A minibinder against a hemerythrin-like protein from Asticcacaulis

A histidine, with a ring suited to both packing and hydrogen bonding, sat amid the acidic and hydrophobic side chains of a helical site on the target. That target was a hemerythrin-like domain-containing protein from Asticcacaulis, or possibly one domain of it. All structures were computed, and their effects on binding are estimates that no experiment has checked.

Target sequence: MDIYGYIKKDHRRFEDLMEQVEKARTTAKRLDVFRTLKAELIIHAKAEEQSLYAAMDKATRSKAVEKKLDHTTEEHDEIEGFLKQISAASPSSDQWMIHFGELKHACAHHFEEEEGTLFEKAKGYFDAAQARQLAKDMDALKREMMADA

Starting binder, 92 residues: RSFFHRSSRRRRSFLTYFRSQIARLRRALRRRRSRHHHHHHHHGSFSIEELRQAVRSLMRQIRRSQRQAGNGLREEYDRFYQELKELYFALP

In the starting model, the binder's first helix laid Phe14, Tyr17 and Phe18 against that histidine, target His105, and reached along to target Ile98 and Asp94. A binder loop met target Gln95, and the second helix faced target Glu102 and His109.

The first design carried p.Ala54Leu, which per the model probably enhanced recognition of the target. Alanine, on the binder's second helix, had only grazed target Ile98, whereas leucine packed against it. The larger hydrophobic side chain plausibly filled a gap, outweighing lost contacts elsewhere with target Gln95, His105 and His109. This became the running best.

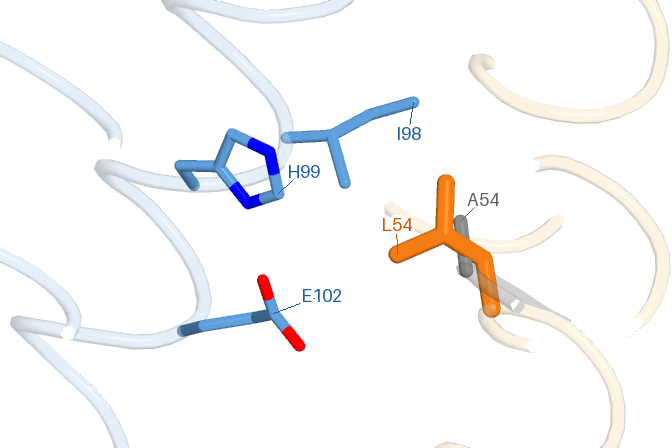
Close-up of p.Ala54Leu, with the old side chain gray, the new one orange and target Ile98, His99 and Glu102 blue. The close-ups each come from a single predicted structure, whose polar contacts are dashed; the discussion ignores those that don't recur across predictions.

Binding after p.Phe14Met/p.Ala28Gly, per the model, moved far downward relative to the running best. On the first helix, Phe14 had rested on target His105 and Ala28 on target Asp94, but the variant could not be placed with confidence. Losing an aromatic ring or introducing a helix-weakening glycine could have been responsible. Neither edit was kept.

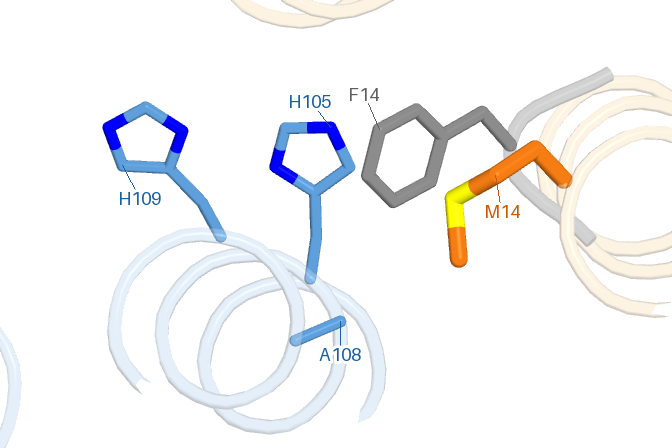
Close-up of p.Phe14Met with target His105, Ala108 and His109.

With p.Phe14Tyr/p.Ser57Arg, the predicted hold on the target tightened. Tyrosine packed on target His105 as phenylalanine had. On the second helix, Ser57 had scarcely reached target Glu102, while arginine formed a salt bridge with it and lay against target Phe82. Binder Gln61 and Arg64 also regained their packing on target His105 and His109. Arginine's reach and charge offered a likely explanation, though the edits were not separated. Both were carried forward.

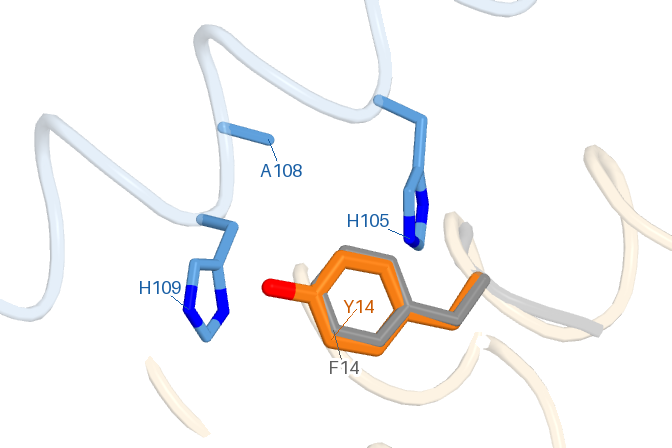
Close-up of p.Phe14Tyr with target His105, Ala108 and His109.

Per the model, p.Arg27Gln/p.Gly44Asp probably improved recognition. Position 27, on the first helix, gave up a salt bridge to target Asp94 and made no lasting contact in its place. In the loop, aspartate brushed target Ser90, Ser93 and Gln95, little more engaged than glycine had been. The contacts did not explain the gain, but the pair joined the running best.

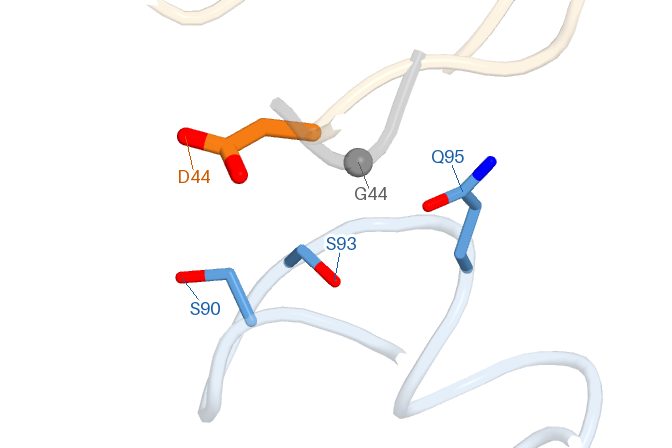
Close-up of p.Gly44Asp with target Ser90, Ser93 and Gln95.

After p.Arg10Leu, modelled binding moved upward. Arginine, early in the first helix, had packed on target Glu112. Leucine did so too and added target Ala108, while binder Arg6 gained a salt bridge to target Glu15. A nonpolar side chain may have suited the alanine's small hydrophobic surface better than a charged one. The edit was kept.

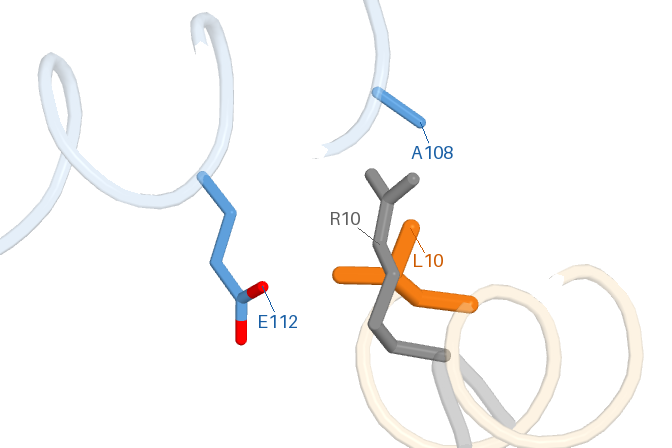
Close-up of p.Arg10Leu with target Ala108 and Glu112, the old binder laid onto the new pose.

With p.Arg24Ile, the computed hold was essentially unchanged. Isoleucine packed on target Met97 and Ile98, as arginine had from the same place on the first helix. The pose shifted, giving binder Tyr14 a hydrogen bond to target His109 but costing Arg6 its salt bridge. Either side chain apparently supplied enough hydrocarbon for this patch, and Arg24 stayed.

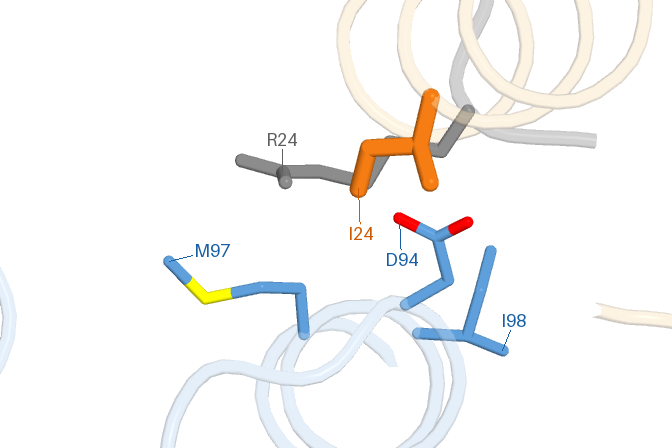
Close-up of p.Arg24Ile with target Asp94, Met97 and Ile98.

The model suggested that p.Leu25Met/p.Arg57Leu impaired recognition. Methionine, like Leu25, only skimmed target Ile98. Leucine at 57 lost both the salt bridge to target Glu102 and the packing on Phe82, and binder Gln61 and Arg64 no longer packed on their histidines. This pointed to a need for a long cationic side chain at 57, although Met25 could not be cleared. The pair was dropped.

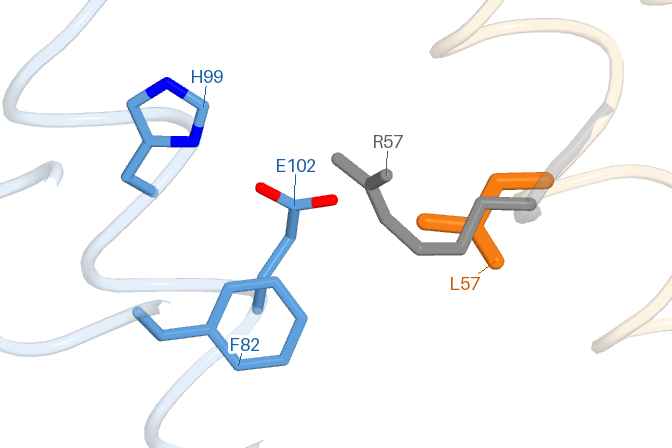
Close-up of p.Arg57Leu with target Phe82, His99 and Glu102.

Predicted binding after p.Ser45Phe moved neither up nor down. The backbone of loop residue Ser45 had hydrogen-bonded to target Gln95, which phenylalanine merely brushed. Gains on the second helix, including a salt bridge from Arg64 to target Glu78, may have compensated. Serine was retained.

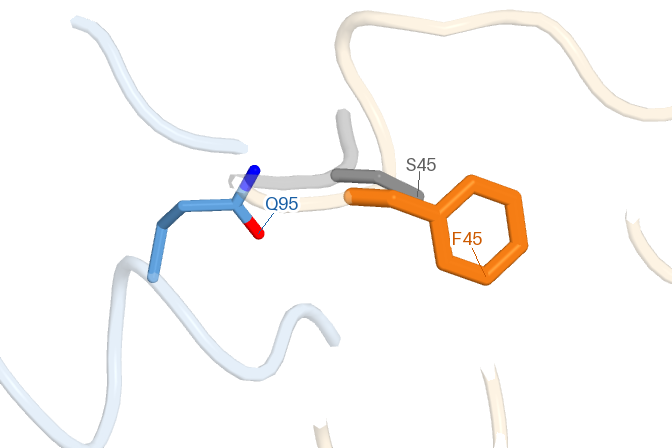
Close-up of p.Ser45Phe with target Gln95.

With p.Tyr14Asn/p.Tyr17Lys, the modelled hold loosened sharply. Binder Tyr14 had packed on target His105 and hydrogen-bonded to Glu112, while Tyr17 had covered target Gly101, Glu102 and His105. No reliable pose emerged for the variant. Replacing these neighbouring rings with polar side chains perhaps removed too much packing at once, and the design was set aside.

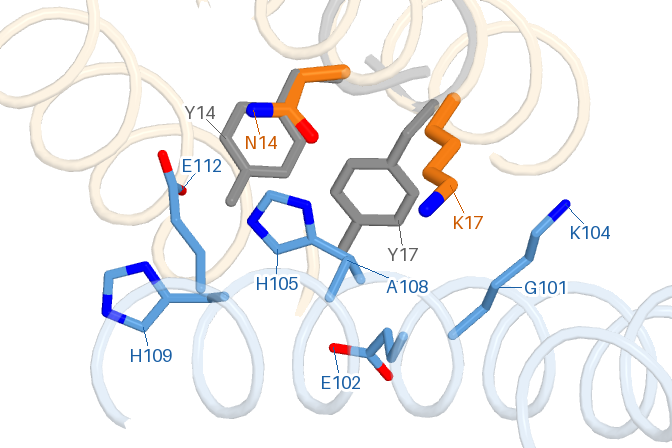
Close-up of p.Tyr14Asn/p.Tyr17Lys, laid onto the earlier design's pose, with target Gly101, Glu102, Lys104, His105, Ala108, His109 and Glu112.

Per the model, p.Tyr17Thr probably enhanced recognition. Threonine gave up tyrosine's contact with target Glu102 but still packed on Gly101 and His105, now also touching Lys104 and hydrogen-bonding to it and to Glu22. Binder Ser13 gained a hydrogen bond to target Lys104, Arg9 paired with target Glu19, and Tyr14 moved from His105 to Lys104, though Leu10 left Glu112. The compact hydroxyl-bearing residue seemed to let the first helix settle into a new polar network. This became the running best.

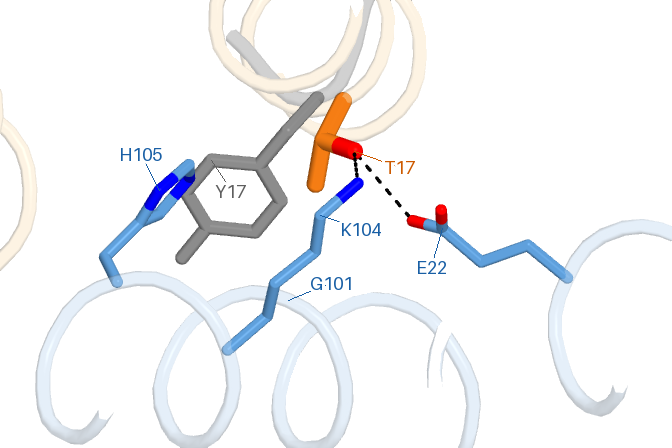
Close-up of p.Tyr17Thr with target Glu22, Gly101, Lys104 and His105, the old binder laid onto the new pose.

Binding after p.Gln21Asn was predicted to move downward. From the middle of the first helix, glutamine had hydrogen-bonded to the backbone of target Ile98 and to His105, packing on Gly101 between them. Asparagine kept the backbone bond and packed on Ile98, but lost the rest. Shorter by a methylene, it was probably unable to span the site, so Gln21 stayed.

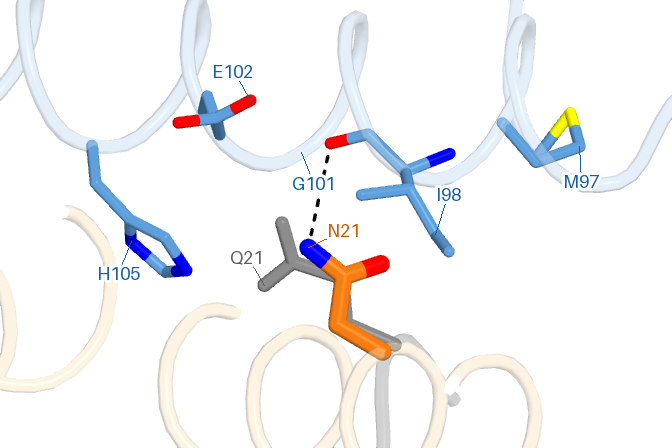
Close-up of p.Gln21Asn with target Met97, Ile98, Gly101, Glu102 and His105.

With p.Arg24Ala, the expected hold stayed about the same. Arginine had by now formed a salt bridge with target Asp94 and packed on Asp94, Met97 and Ile98. Alanine lost the bridge and Met97 but still touched the other residues. As with isoleucine, the charge seemed dispensable. The edit was not adopted.

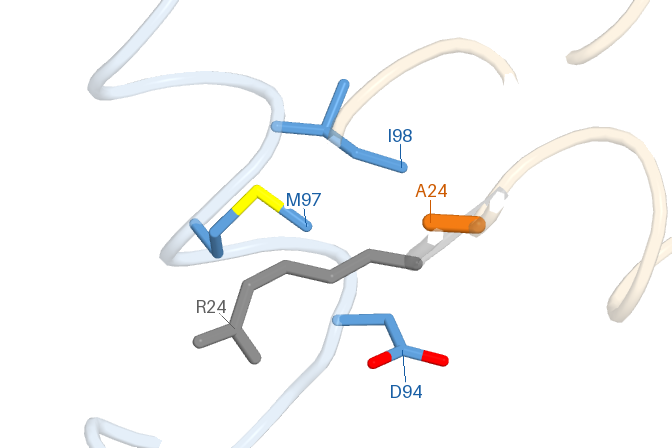
Close-up of p.Arg24Ala with target Asp94, Met97 and Ile98.

According to the model, p.Ser20Gln probably left recognition intact. Neither side chain at this first-helix position made a persistent contact with the target, which fitted the lack of effect. The running best kept serine.

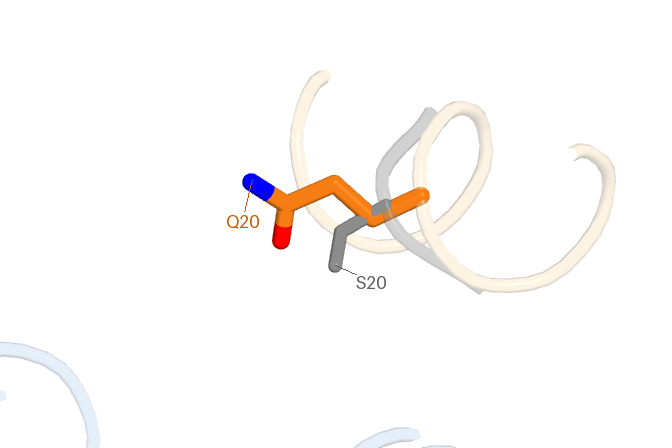
Close-up of p.Ser20Gln, with no target residue near enough to be drawn.

After p.Arg64Lys, computed binding held roughly level. Lysine still packed on target His109 from the second helix but lacked arginine's salt bridge to Glu78. Binder Arg57 also left target Phe82, while Leu10 met target Glu15. The bridge apparently contributed little, and the edit was not carried forward.

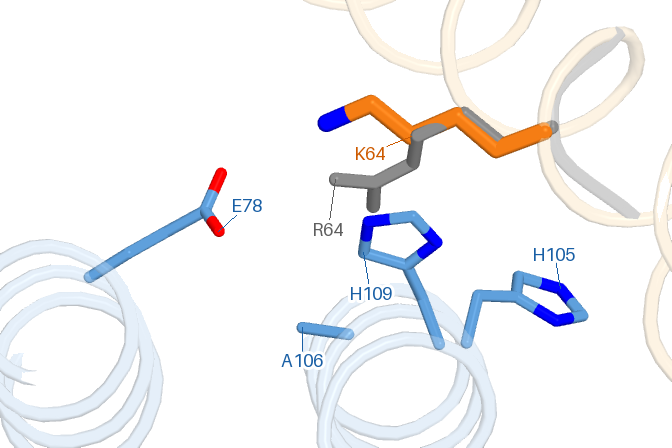
Close-up of p.Arg64Lys with target Glu78, His105, Ala106 and His109.

With p.Ser20Gln/p.Gln21Met, the predicted hold loosened greatly. Gln20 only grazed target Glu22. Met21 packed on target Ile98, Gly101 and Glu102 but lost glutamine's hydrogen bonds, and the links from binder Arg9 to target Glu19 and from Thr17 to Glu22 disappeared. Since Gln20 alone had been harmless, methionine was the likelier cause. Both were discarded.

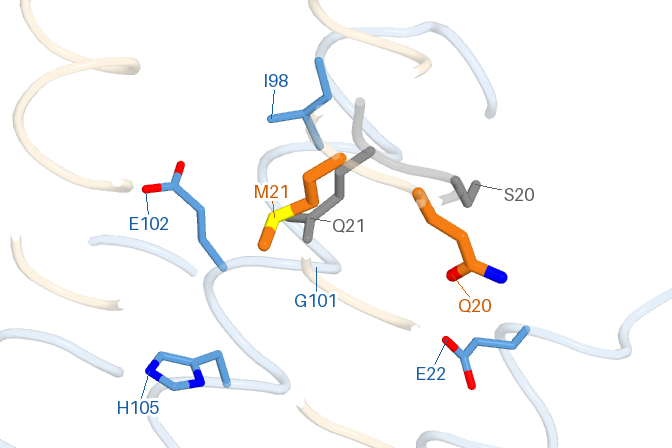
Close-up of p.Ser20Gln/p.Gln21Met with target Glu22, Ile98, Gly101, Glu102 and His105.

Per the model, p.Gln21Met/p.Gln61Met probably impaired recognition severely. Met21 again offered only packing. On the second helix, Met61 kept glutamine's packing on target Glu102 and His105 and added Phe82, but forfeited a hydrogen bond to the Glu102 backbone. Extra nonpolar contact apparently could not replace the amides, though the share due to position 61 was unclear. Neither edit was kept.

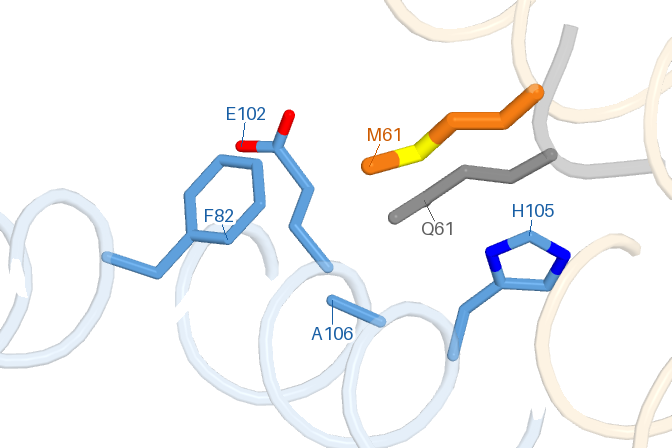
Close-up of p.Gln61Met with target Phe82, Glu102, His105 and Ala106.

Modelled binding after p.Tyr14Met neither rose nor fell appreciably. Tyrosine had packed on target Lys104 and Ala108, and methionine kept Ala108. A ring therefore seemed unnecessary here, which cast suspicion on glycine in the earlier p.Phe14Met/p.Ala28Gly design, although the surrounding interface had since changed. Tyr14 remained.

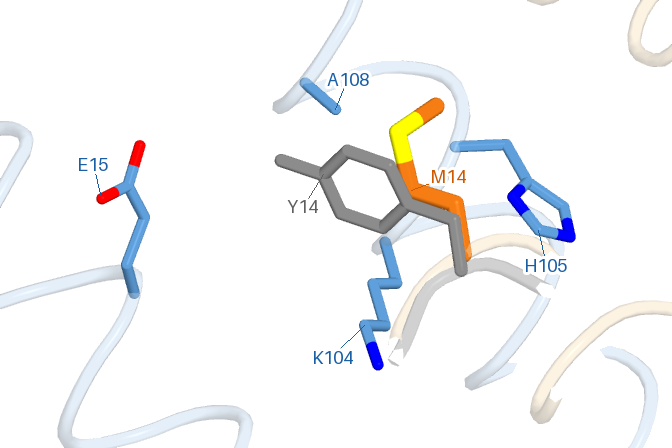
Close-up of p.Tyr14Met with target Glu15, Lys104, His105 and Ala108.

With p.Gln21Met alone, the predicted hold loosened greatly. Methionine lay on target Gly101 and Glu102 without glutamine's bonds to the Ile98 backbone and His105. Binder Arg9 lost target Glu19, and Ser13 and Tyr14 lost target Lys104. This edit was thus enough to account for the drop in both pairs containing it, and suggested that the amide helped position the whole helix. Gln21 was retained.

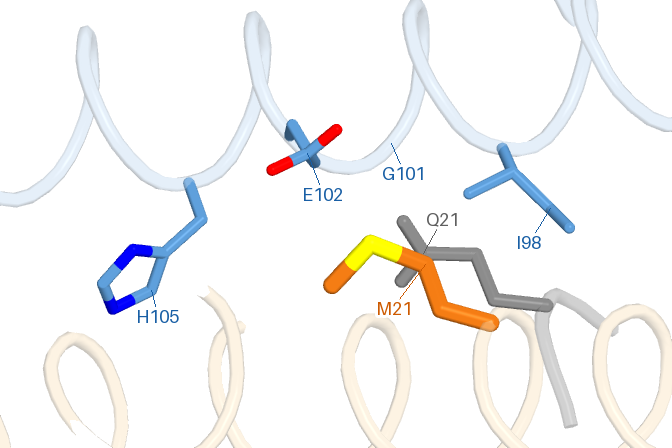
Close-up of p.Gln21Met with target Ile98, Gly101, Glu102 and His105.

The best design overall was the one completed by p.Tyr17Thr, carrying p.Arg10Leu/p.Phe14Tyr/p.Tyr17Thr/p.Arg27Gln/p.Gly44Asp/p.Ala54Leu/p.Ser57Arg. It had a confidently modelled interface and was predicted to bind far better than the start.

Final binder: RSFFHRSSRLRRSYLTTFRSQIARLRQALRRRRSRHHHHHHHHDSFSIEELRQLVRRLMRQIRRSQRQAGNGLREEYDRFYQELKELYFALP

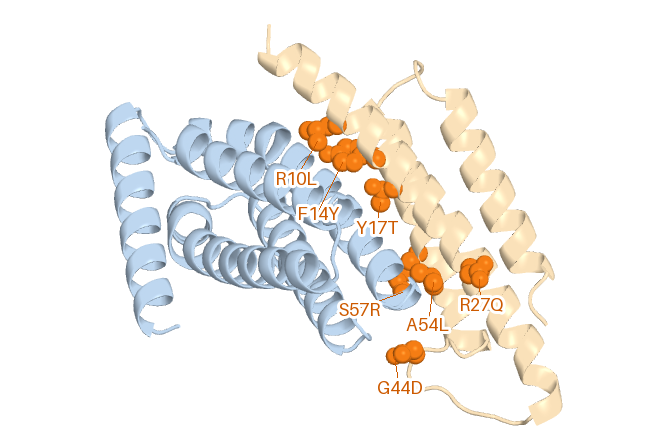
The whole final complex, with the target pale blue, the binder pale orange and side chains that differ from the start as orange spheres.

The predictions favored an interface built around target Ile98 through His105. Binder position 21 needed glutamine, with an amide long enough to link the Ile98 backbone and His105. Position 17 did best with a small hydrogen-bonding threonine facing target Glu22 and Lys104, and position 54 with a hydrophobic leucine on Ile98. Arginine at 57, against target Glu102 and Phe82, also looked valuable, though it was only changed in pairs. Leucine was preferred at 10, even though its packing did not persist in the final model.

Position 14 accepted tyrosine or methionine, and 20, 24, 45 and 64 tolerated the replacements tried. The predictions argued chiefly against shortening Gln21 or making it nonpolar and, less certainly because the edits were paired, against leucine at 57, glycine at 28, or asparagine at 14 together with lysine at 17.